The target was a bacterial toxin with this sequence: MNFEYDENKSQFNKAKHGIDFEEAQKLFFDCDGAVYPTQYTDEERLFATGLIDAKLYTAIITLRGDKVKIISIHRARKQEIELHERLKDANDKSK

The starting binder was a nanobody, numbered here sequentially along its chain: QVQLVESGGGLVQPGRSLRLSCAASGYISSISILAWYRQAPGKQRELVASILGGSVTNYADSVKGRFTISRDNGKNTVYLQMNSLKPEDTAVYYCNVASLNYWGQGTQVTVSS

This is the structural model for those sequences.
């Protein structure tokens, strides 16, 4: 899977949230990772939730061709954790 | 191990339609990018369409408005509806799971009068 991102935003994200966009890529290899729509854009952005080093994170992403553009990442908030668990349960039933 | 099976190709006249299917033999995460590529003889493989999360799509300029990618949400099947086919759409079409680098065997589409 190929990624793109703004290096300056990656460094800002590291300073603010403790994680850069290189490390954020690990989220996309979590087999229980989930993606769902957001209301916040003039482009179609998604929330992606998944584990990095046993901690749940939420990334804001969009699709650019066949690449993921990483816009931001932070530790998952309460509502995002709850949604992730519901989506994980649905995926387990489809397995 | 995930196996990809493309189907729906064939020989058609210009202006006609085909619907390609790609079925995966195993689980594919909702976070995966599913994509259709094509390769014409003597040319490089090119991205035709991609989909993430069942709803966010991208298309090559050459197929916008004519082709539609879709996925059954949470399902292991992706489709490419190809309308208003042109001779320049002649190629082998491949489906791919970009997050896991899986490739199907391809299905031939030939558009000729």
């Amino acid at each position: 899977m190929n990624f793109e991102y703004d290096e300056n935003k990656s460094q800002f994200n590291k300073a603010k949230h403790g994680i850069d966009f290189e490390e954020a890529q690990k989220l996309f290899f979590d087999c229980d990772g989930a993606v769902y729509p957001t209301q916040y854009t003039d482009e179609e952005r998604l929330f992606a939730t998944g584990l990095i080093d046993a901690k749940l994170y939420t990334a804001i992403i969009t699709l650019r061709g066949d690449k993921v553009k990483i816009i931001s990442i932070h530790r998952a908030r309460k509502q995002e954790i709850e949604l992730h668990e519901r989506l994980k349960d649905a995926n387990d039933k489809s397995k | 191990q995930v196996q990809l099976v493309e189907s729906g190709g064939g020989l058609v006249q210009p202006g006609r339609s085909l619907r390609l299917s790609c079925a995966a033999s195993g689980y594919i995460s909702s976070i995966s990018i599913l994509a259709w590529y094509r390769q014409a003889p003597g040319k490089q493989r090119e991205l035709v369409a991609s989909i993430l999360g069942g709803s966010v799509t991208n298309y090559a300029d050459s197929v916008k408005g004519r082709f539609t990618i879709s996925r059954d949400n949470g399902k292991n099947t992706v489709y490419l509806q190809m309308n208003s086919l042109k001779p320049e759409d002649t190629a082998v079409y491949y489906c791919n799971v970009a997050s896991l680098n899986y490739w199907g065997q391809g299905t031939q589409v030939t558009v000729s009068s």

All structures and effects on binding were predicted by a model, and none was measured in the laboratory.

The first candidate, A98N in CDR3, was a better predicted binder. Ala98 had formed a backbone-to-backbone hydrogen bond with the toxin's Met1. Asn98 kept that bond and also rested against Met1, while the binder's Ser99 lost its contact there. The larger side chain may have supported the toxin's N-terminus better. This design became the baseline.

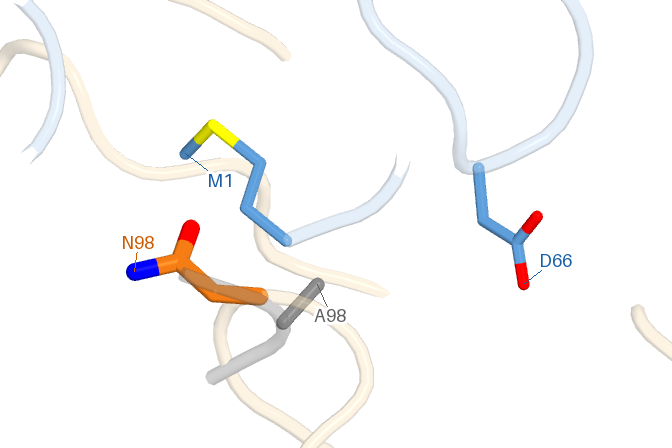
A98N is shown near toxin Met1 and Asp66, with the old side chain gray, the new one orange and toxin residues blue. Throughout, dashed lines are the polar contacts of just the one model drawn; only those that persist from model to model count as bonds in the text.

Next, I31T in CDR1 with S50G in CDR2 gave a large predicted loss. Ile31 had lain against toxin Phe28, Gly33 and Val35, and Ser50 had hydrogen-bonded to the backbone of toxin Gly65. With one side chain made more polar and the other removed, the nanobody could not be placed reliably. Either change could have been responsible.

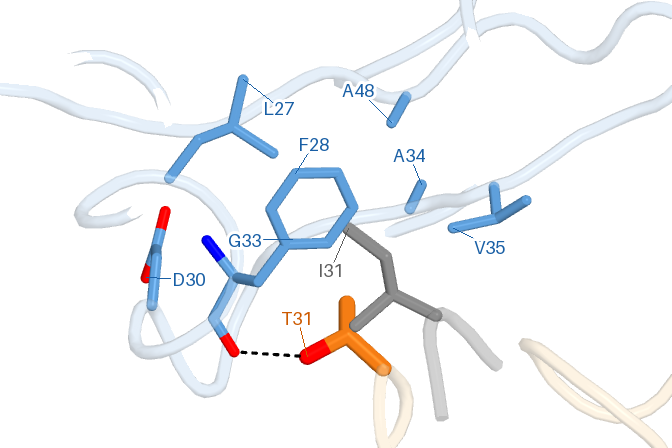
I31T is shown among toxin Leu27, Phe28, Gly33 and Val35.

Combining I33Y in CDR1 with L52F in CDR2 was computed to be strongly unfavorable. The nanobody adopted a different pose. Position 33 left toxin Leu63, Asp66, Lys67 and Val68 for Val35, Tyr36, Pro37 and Leu46, while position 52 kept Leu63 but exchanged Leu46 for Met1 and Val35. The original arrangement perhaps lacked room for one or both rings.

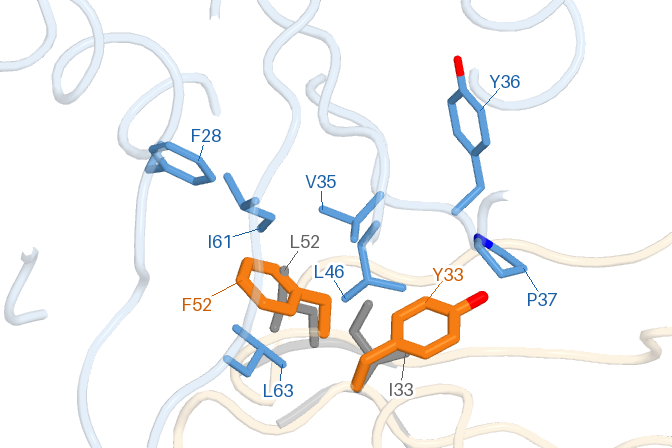
I33Y and L52F appear near toxin Val35, Leu46 and Leu63, with the old binder laid onto the new pose.

S30E in CDR1 together with S50N made a much poorer predicted binder. Ser30 had only grazed toxin Gly33, Ala34, Val35 and Asn91, whereas Ser50 had its bond to Gly65. No dependable pose emerged. Asparagine can form hydrogen bonds too, but its reach differs from serine's, and the new charge was another possible cause.

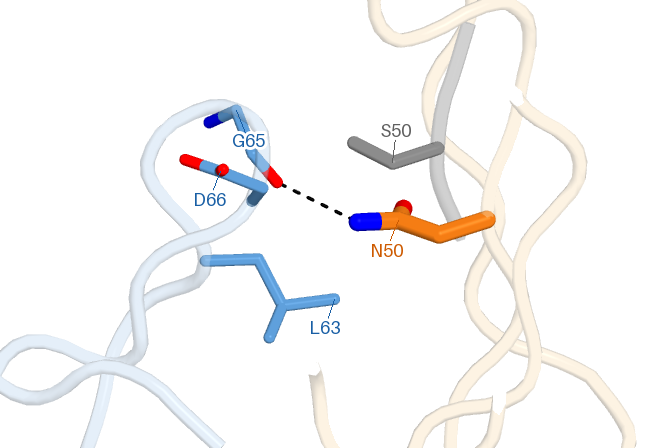
S50N is shown beside toxin Leu63, Gly65 and Asp66.

Y27H in CDR1 and S99K in CDR3 were together predicted to destabilize the complex severely. Tyr27 had leaned on toxin Lys95, and Ser99 had brushed toxin Asn2 and Asp66. A lysine near an aspartate might seem attractive, but the placement was too uncertain to support a salt bridge.

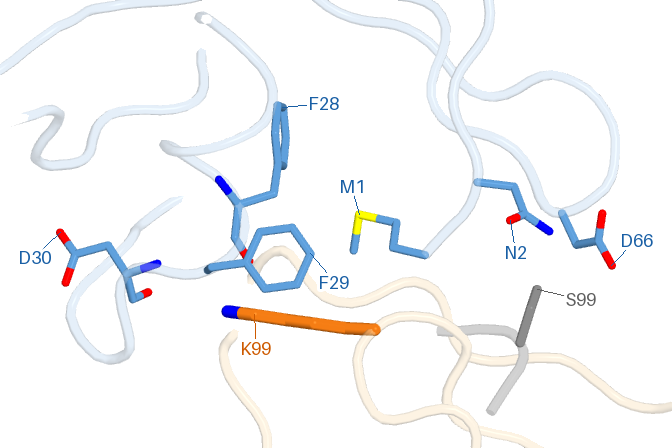
S99K is overlaid on the earlier pose near toxin Asn2, Asp30 and Asp66.

The CDR1 pair Y27E and I31E brought a large predicted loss, with no settled pose. Glutamate at 27 could in principle have paired with toxin Lys95. At 31, however, it put a charge where isoleucine had met toxin Phe28 and Val35, and shedding water in such a greasy site would probably be costly.

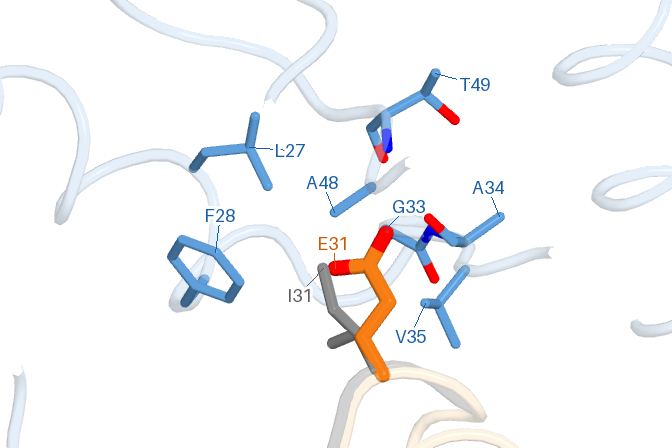
I31E is overlaid on the earlier pose among toxin Leu27, Phe28 and Val35.

In CDR2, G53L with S55R was computed to be highly unfavorable. Gly53 had sat just within reach of toxin Val35, and Ser55 of toxin Leu46. Enlarging both left the binding mode unresolved, so a light contact did not necessarily mean there was space to fill.

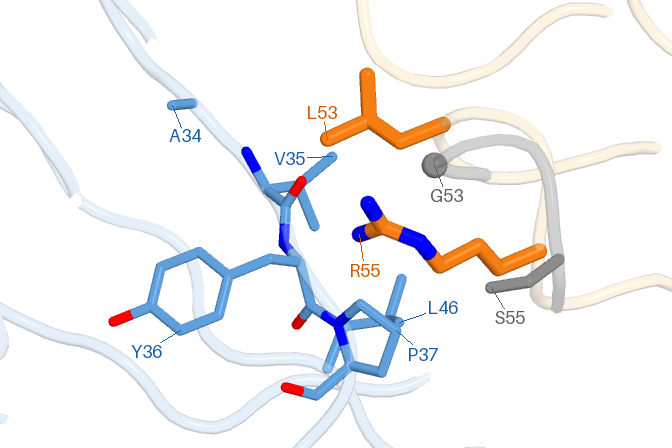
G53L and S55R are overlaid on the earlier pose near toxin Val35, Pro37 and Leu46.

The candidate carrying S30A and L52F was a far poorer predicted binder, and its orientation was uncertain. Ser30 had made only glancing contacts, while Leu52 had nestled against toxin Leu46 and Leu63. Phe52 had now appeared in two large losses, which cast suspicion on the ring, although it was never tested alone.

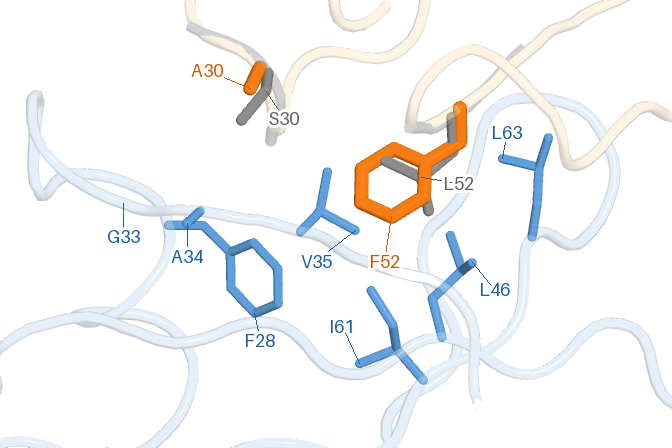
L52F and S30A are shown with toxin Gly33, Val35, Leu46 and Leu63.

I33H with N98I was predicted to destabilize the complex greatly. Histidine put a polar ring where Ile33 had met toxin Leu63, Asp66, Lys67 and Val68, and isoleucine added branching next to the backbone bond with toxin Met1. No trustworthy structure was available to separate these effects.

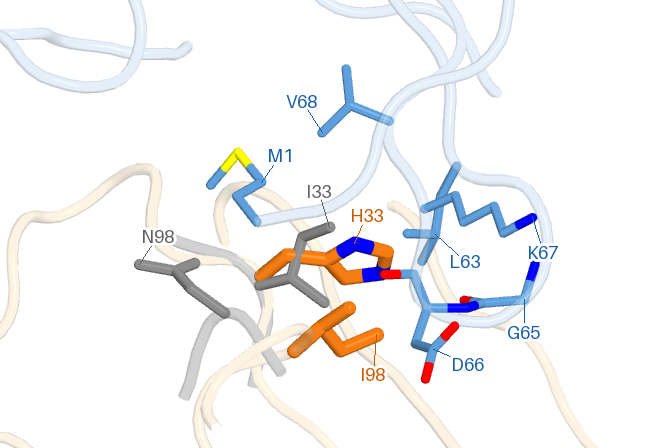
I33H and N98I are overlaid on the earlier pose near toxin Met1, Leu63 and Asp66.

G53I, on its own, produced a large predicted loss. Glycine's faint contact with toxin Val35 gave way to a complex that could not be modelled with confidence. This isolated position 53, where the loop probably needed either glycine's small size or its freedom to adopt unusual backbone angles.

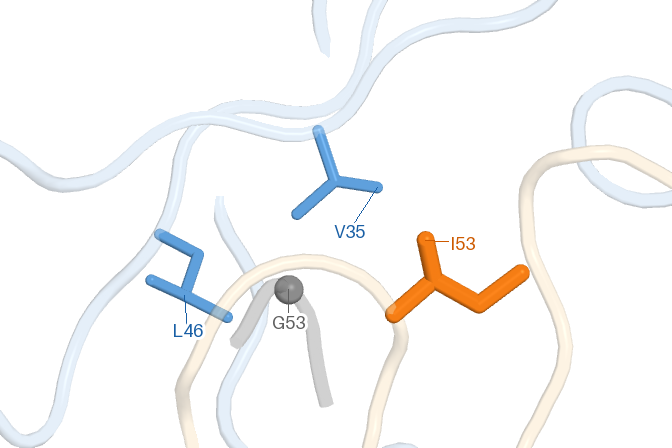
G53I is shown beside toxin Val35 and Leu46.

I33L and S99T were computed to be very unfavorable as a pair. Both were conservative: one moved a methyl branch near toxin Leu63 and Val68, and the other added a methyl near toxin Asn2 and Asp66. Even so, the nanobody found no convincing position, suggesting that exact shape mattered at one or both sites.

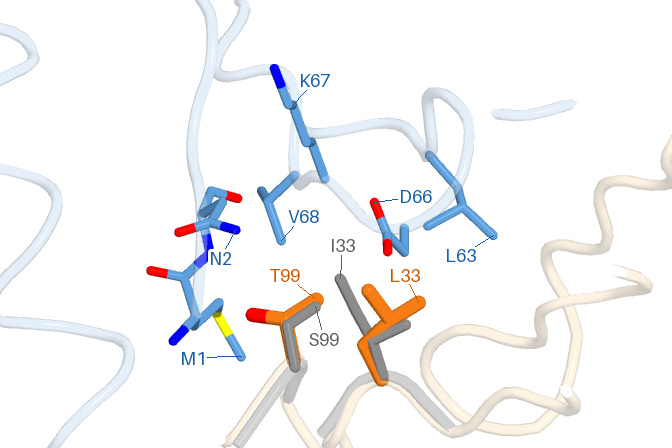
I33L and S99T are overlaid on the earlier pose near toxin Asn2, Leu63, Asp66 and Val68.

I31L in CDR1 and V56F in CDR2 were computed to be favorable as a pair. Leu31 kept toxin Phe28, Gly33 and Val35 and added Leu27 and Ala34. Phe56 retained toxin Leu46 and gave up Leu63 to cover the strand residues Val35, Tyr36 and Pro37. Broader hydrophobic coverage plausibly explained the gain, though neither substitution could be credited alone.

Neighboring binder residues adjusted as well. Ser29 met toxin Cys31, Ser30 hydrogen-bonded to toxin Asn91, and Ile33 traded toxin Val68 for Met1, while Tyr27 and Leu52 let go of toxin Lys95 and Leu46, respectively. Leu31 and Phe56 joined Asn98 in the baseline.

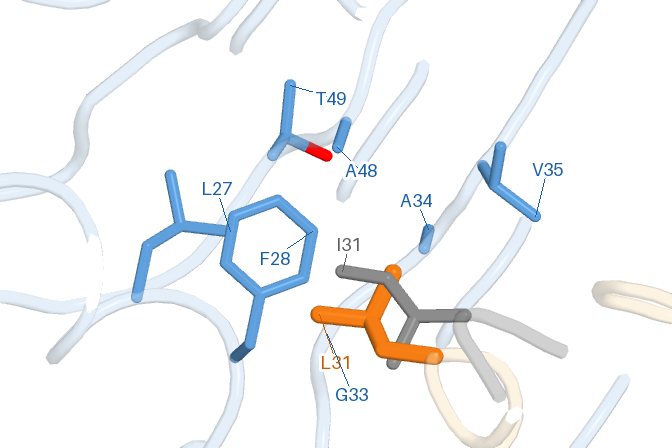
I31L is shown among toxin Leu27, Phe28, Ala34 and Val35.

Against this baseline, S50T with L52D in CDR2 was a much poorer predicted binder and had no reliable pose. Leu52 had been touching toxin Val35 and Leu63, likely poor company for a carboxylate. Threonine kept a hydroxyl at 50, but its methyl may have disturbed the bond to toxin Gly65.

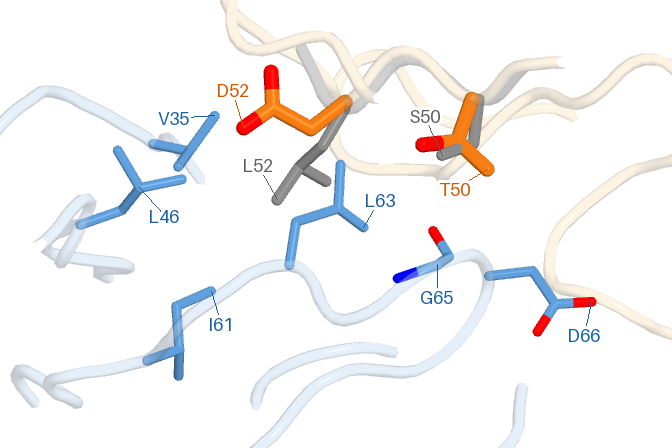
L52D and S50T are overlaid on the earlier pose near toxin Val35, Leu63 and Gly65.

S29K in CDR1 with S55T in CDR2 left predicted binding essentially unchanged. Lys29 kept toxin Cys31, reached Phe29 and hydrogen-bonded to the Phe28 backbone. Position 55 had no lasting contact before or after. The binder's Tyr27 moved from toxin Cys31 to Lys95 and a hydrogen bond with Asn91, while Ser30 lost its own bond to Asn91. These exchanges may have cancelled out, and the baseline stayed.

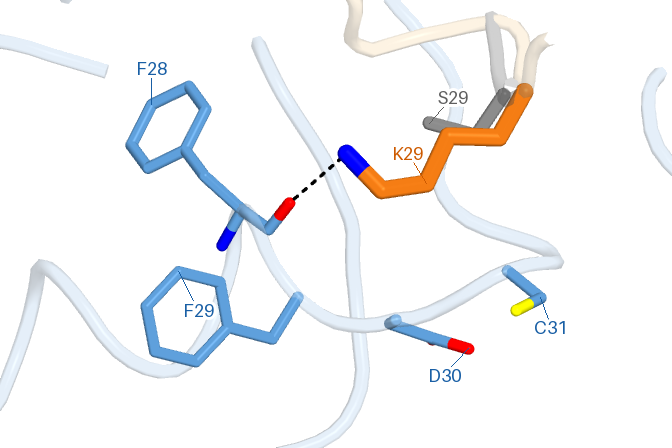
S29K is shown beside toxin Phe28, Phe29 and Cys31.

The single CDR2 substitution G54S gave a predicted loss. Neither residue made steady contact with the toxin, yet the binder's Ser29 lost toxin Cys31 and its Ile33 lost toxin Met1. Local contacts did not explain the result, though a change in loop shape was possible.

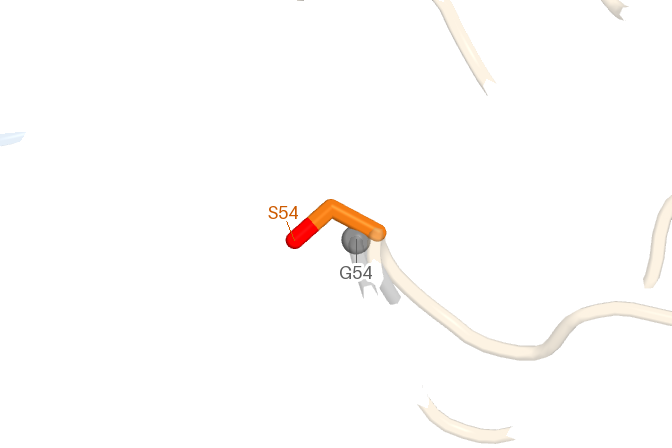
G54S is shown with no toxin residue close enough to be drawn.

N58L in CDR2 with S99T was predicted to destabilize the complex sharply. In this baseline, Ser99 had hydrogen-bonded to both the backbone and side chain of toxin Asp66, whereas Thr99 merely skimmed Met1. Position 58 moved from toxin Gly65 to Leu63 and Arg64. The pose shifted, and CDR1 lost contacts with toxin Cys31 and Asn91. The original polar residues may have helped hold the nanobody in register.

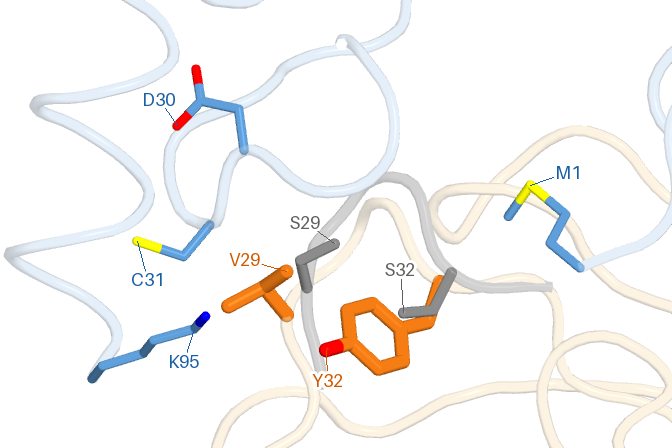
S32Y and S29V are overlaid on the earlier pose near toxin Met1, Asp30 and Cys31.

That candidate had been preceded by S29V with S32Y in CDR1, which made a far poorer predicted binder. Ser29 had rested on toxin Cys31, and Ser32 had lightly touched toxin Met1. The resulting complex was poorly defined, perhaps because the loop could not accommodate the added bulk. Neither candidate changed the baseline.

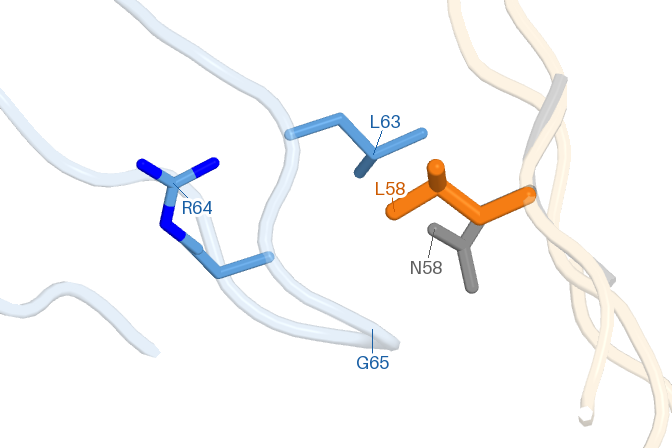
N58L is shown beside toxin Leu63, Arg64 and Gly65.

G53N was computed to be unfavorable. Where glycine had hardly reached toxin Val35, Asn53 lay against it and hydrogen-bonded to its backbone, and the binder's Ser30 gained a bond to the backbone of toxin Gly33. However, Ser29, Ser30 and Leu52 lost toxin Cys31, Asn91 and Leu63, respectively. As with isoleucine, though less severely, a side chain at 53 seemed to unsettle the wider interface.

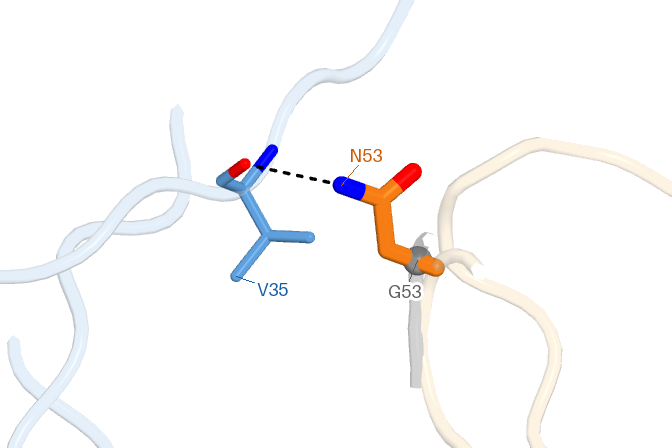
G53N is shown beside toxin Val35.

S29K with S30Q in CDR1 delivered a predicted gain and was carried forward. Lys29 kept toxin Cys31 and added Phe29, plausibly through its long hydrocarbon stem. Gln30 lay against toxin Asn91 in place of serine's hydrogen bond, and the binder's Tyr27 left toxin Cys31 for Lys95. Because S29K had been neutral alongside S55T, Gln30 or the combination may have mattered, but neither substitution was isolated.

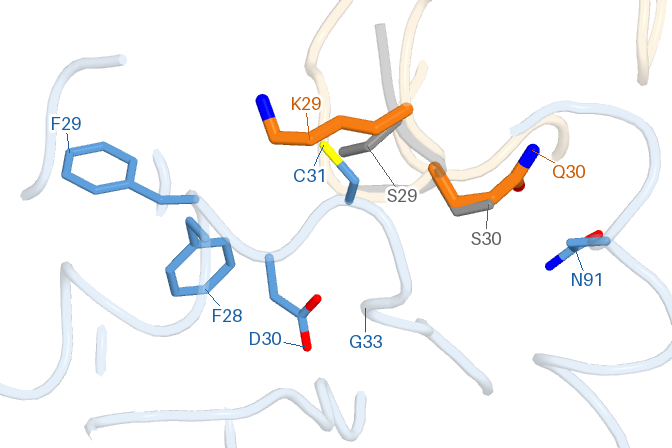
S29K and S30Q are shown with toxin Phe29, Cys31 and Asn91.

This was the best design overall, and a far better predicted binder than the start, with a confidently modelled interface. It carried S29K, S30Q, I31L, V56F and A98N: QVQLVESGGGLVQPGRSLRLSCAASGYIKQLSILAWYRQAPGKQRELVASILGGSFTNYADSVKGRFTISRDNGKNTVYLQMNSLKPEDTAVYYCNVNSLNYWGQGTQVTVSS

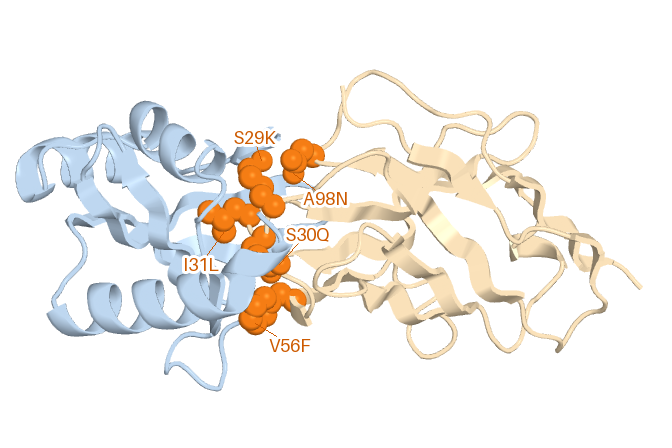
The whole final complex is shown with the toxin pale blue, the binder pale orange and side chains that differ from the start as orange spheres.

For this toxin, the predictions favored a closely fitted hydrophobic center. The binder's Leu31 bridged the toxin's helical Leu27 and Phe28 and the strand at Val35. Aliphatic Ile33 and Leu52 gathered around toxin Leu63, and aromatic Phe56 covered toxin Val35 through Pro37 and Leu46.

Around that center, they favored keeping polar anchors: Ser50 to the toxin's Gly65 backbone, framework Tyr37 to toxin Asp66, and Asn98 at toxin Met1, with the binder's Leu47 and Asn58 supporting the Gly65 loop. At the edge, long polar Lys29 and Gln30 suited toxin Phe29, Cys31 and Asn91, while Tyr27 met toxin Lys95.

The predictions argued most directly against replacing the binder's Gly53 or Gly54. Paired substitutions also warned, less conclusively, against polar or acidic residues at 31, an acid or ring at 52, and changes to Ile33, Ser50 or Ser99. An added hydrogen bond did not by itself ensure a predicted gain.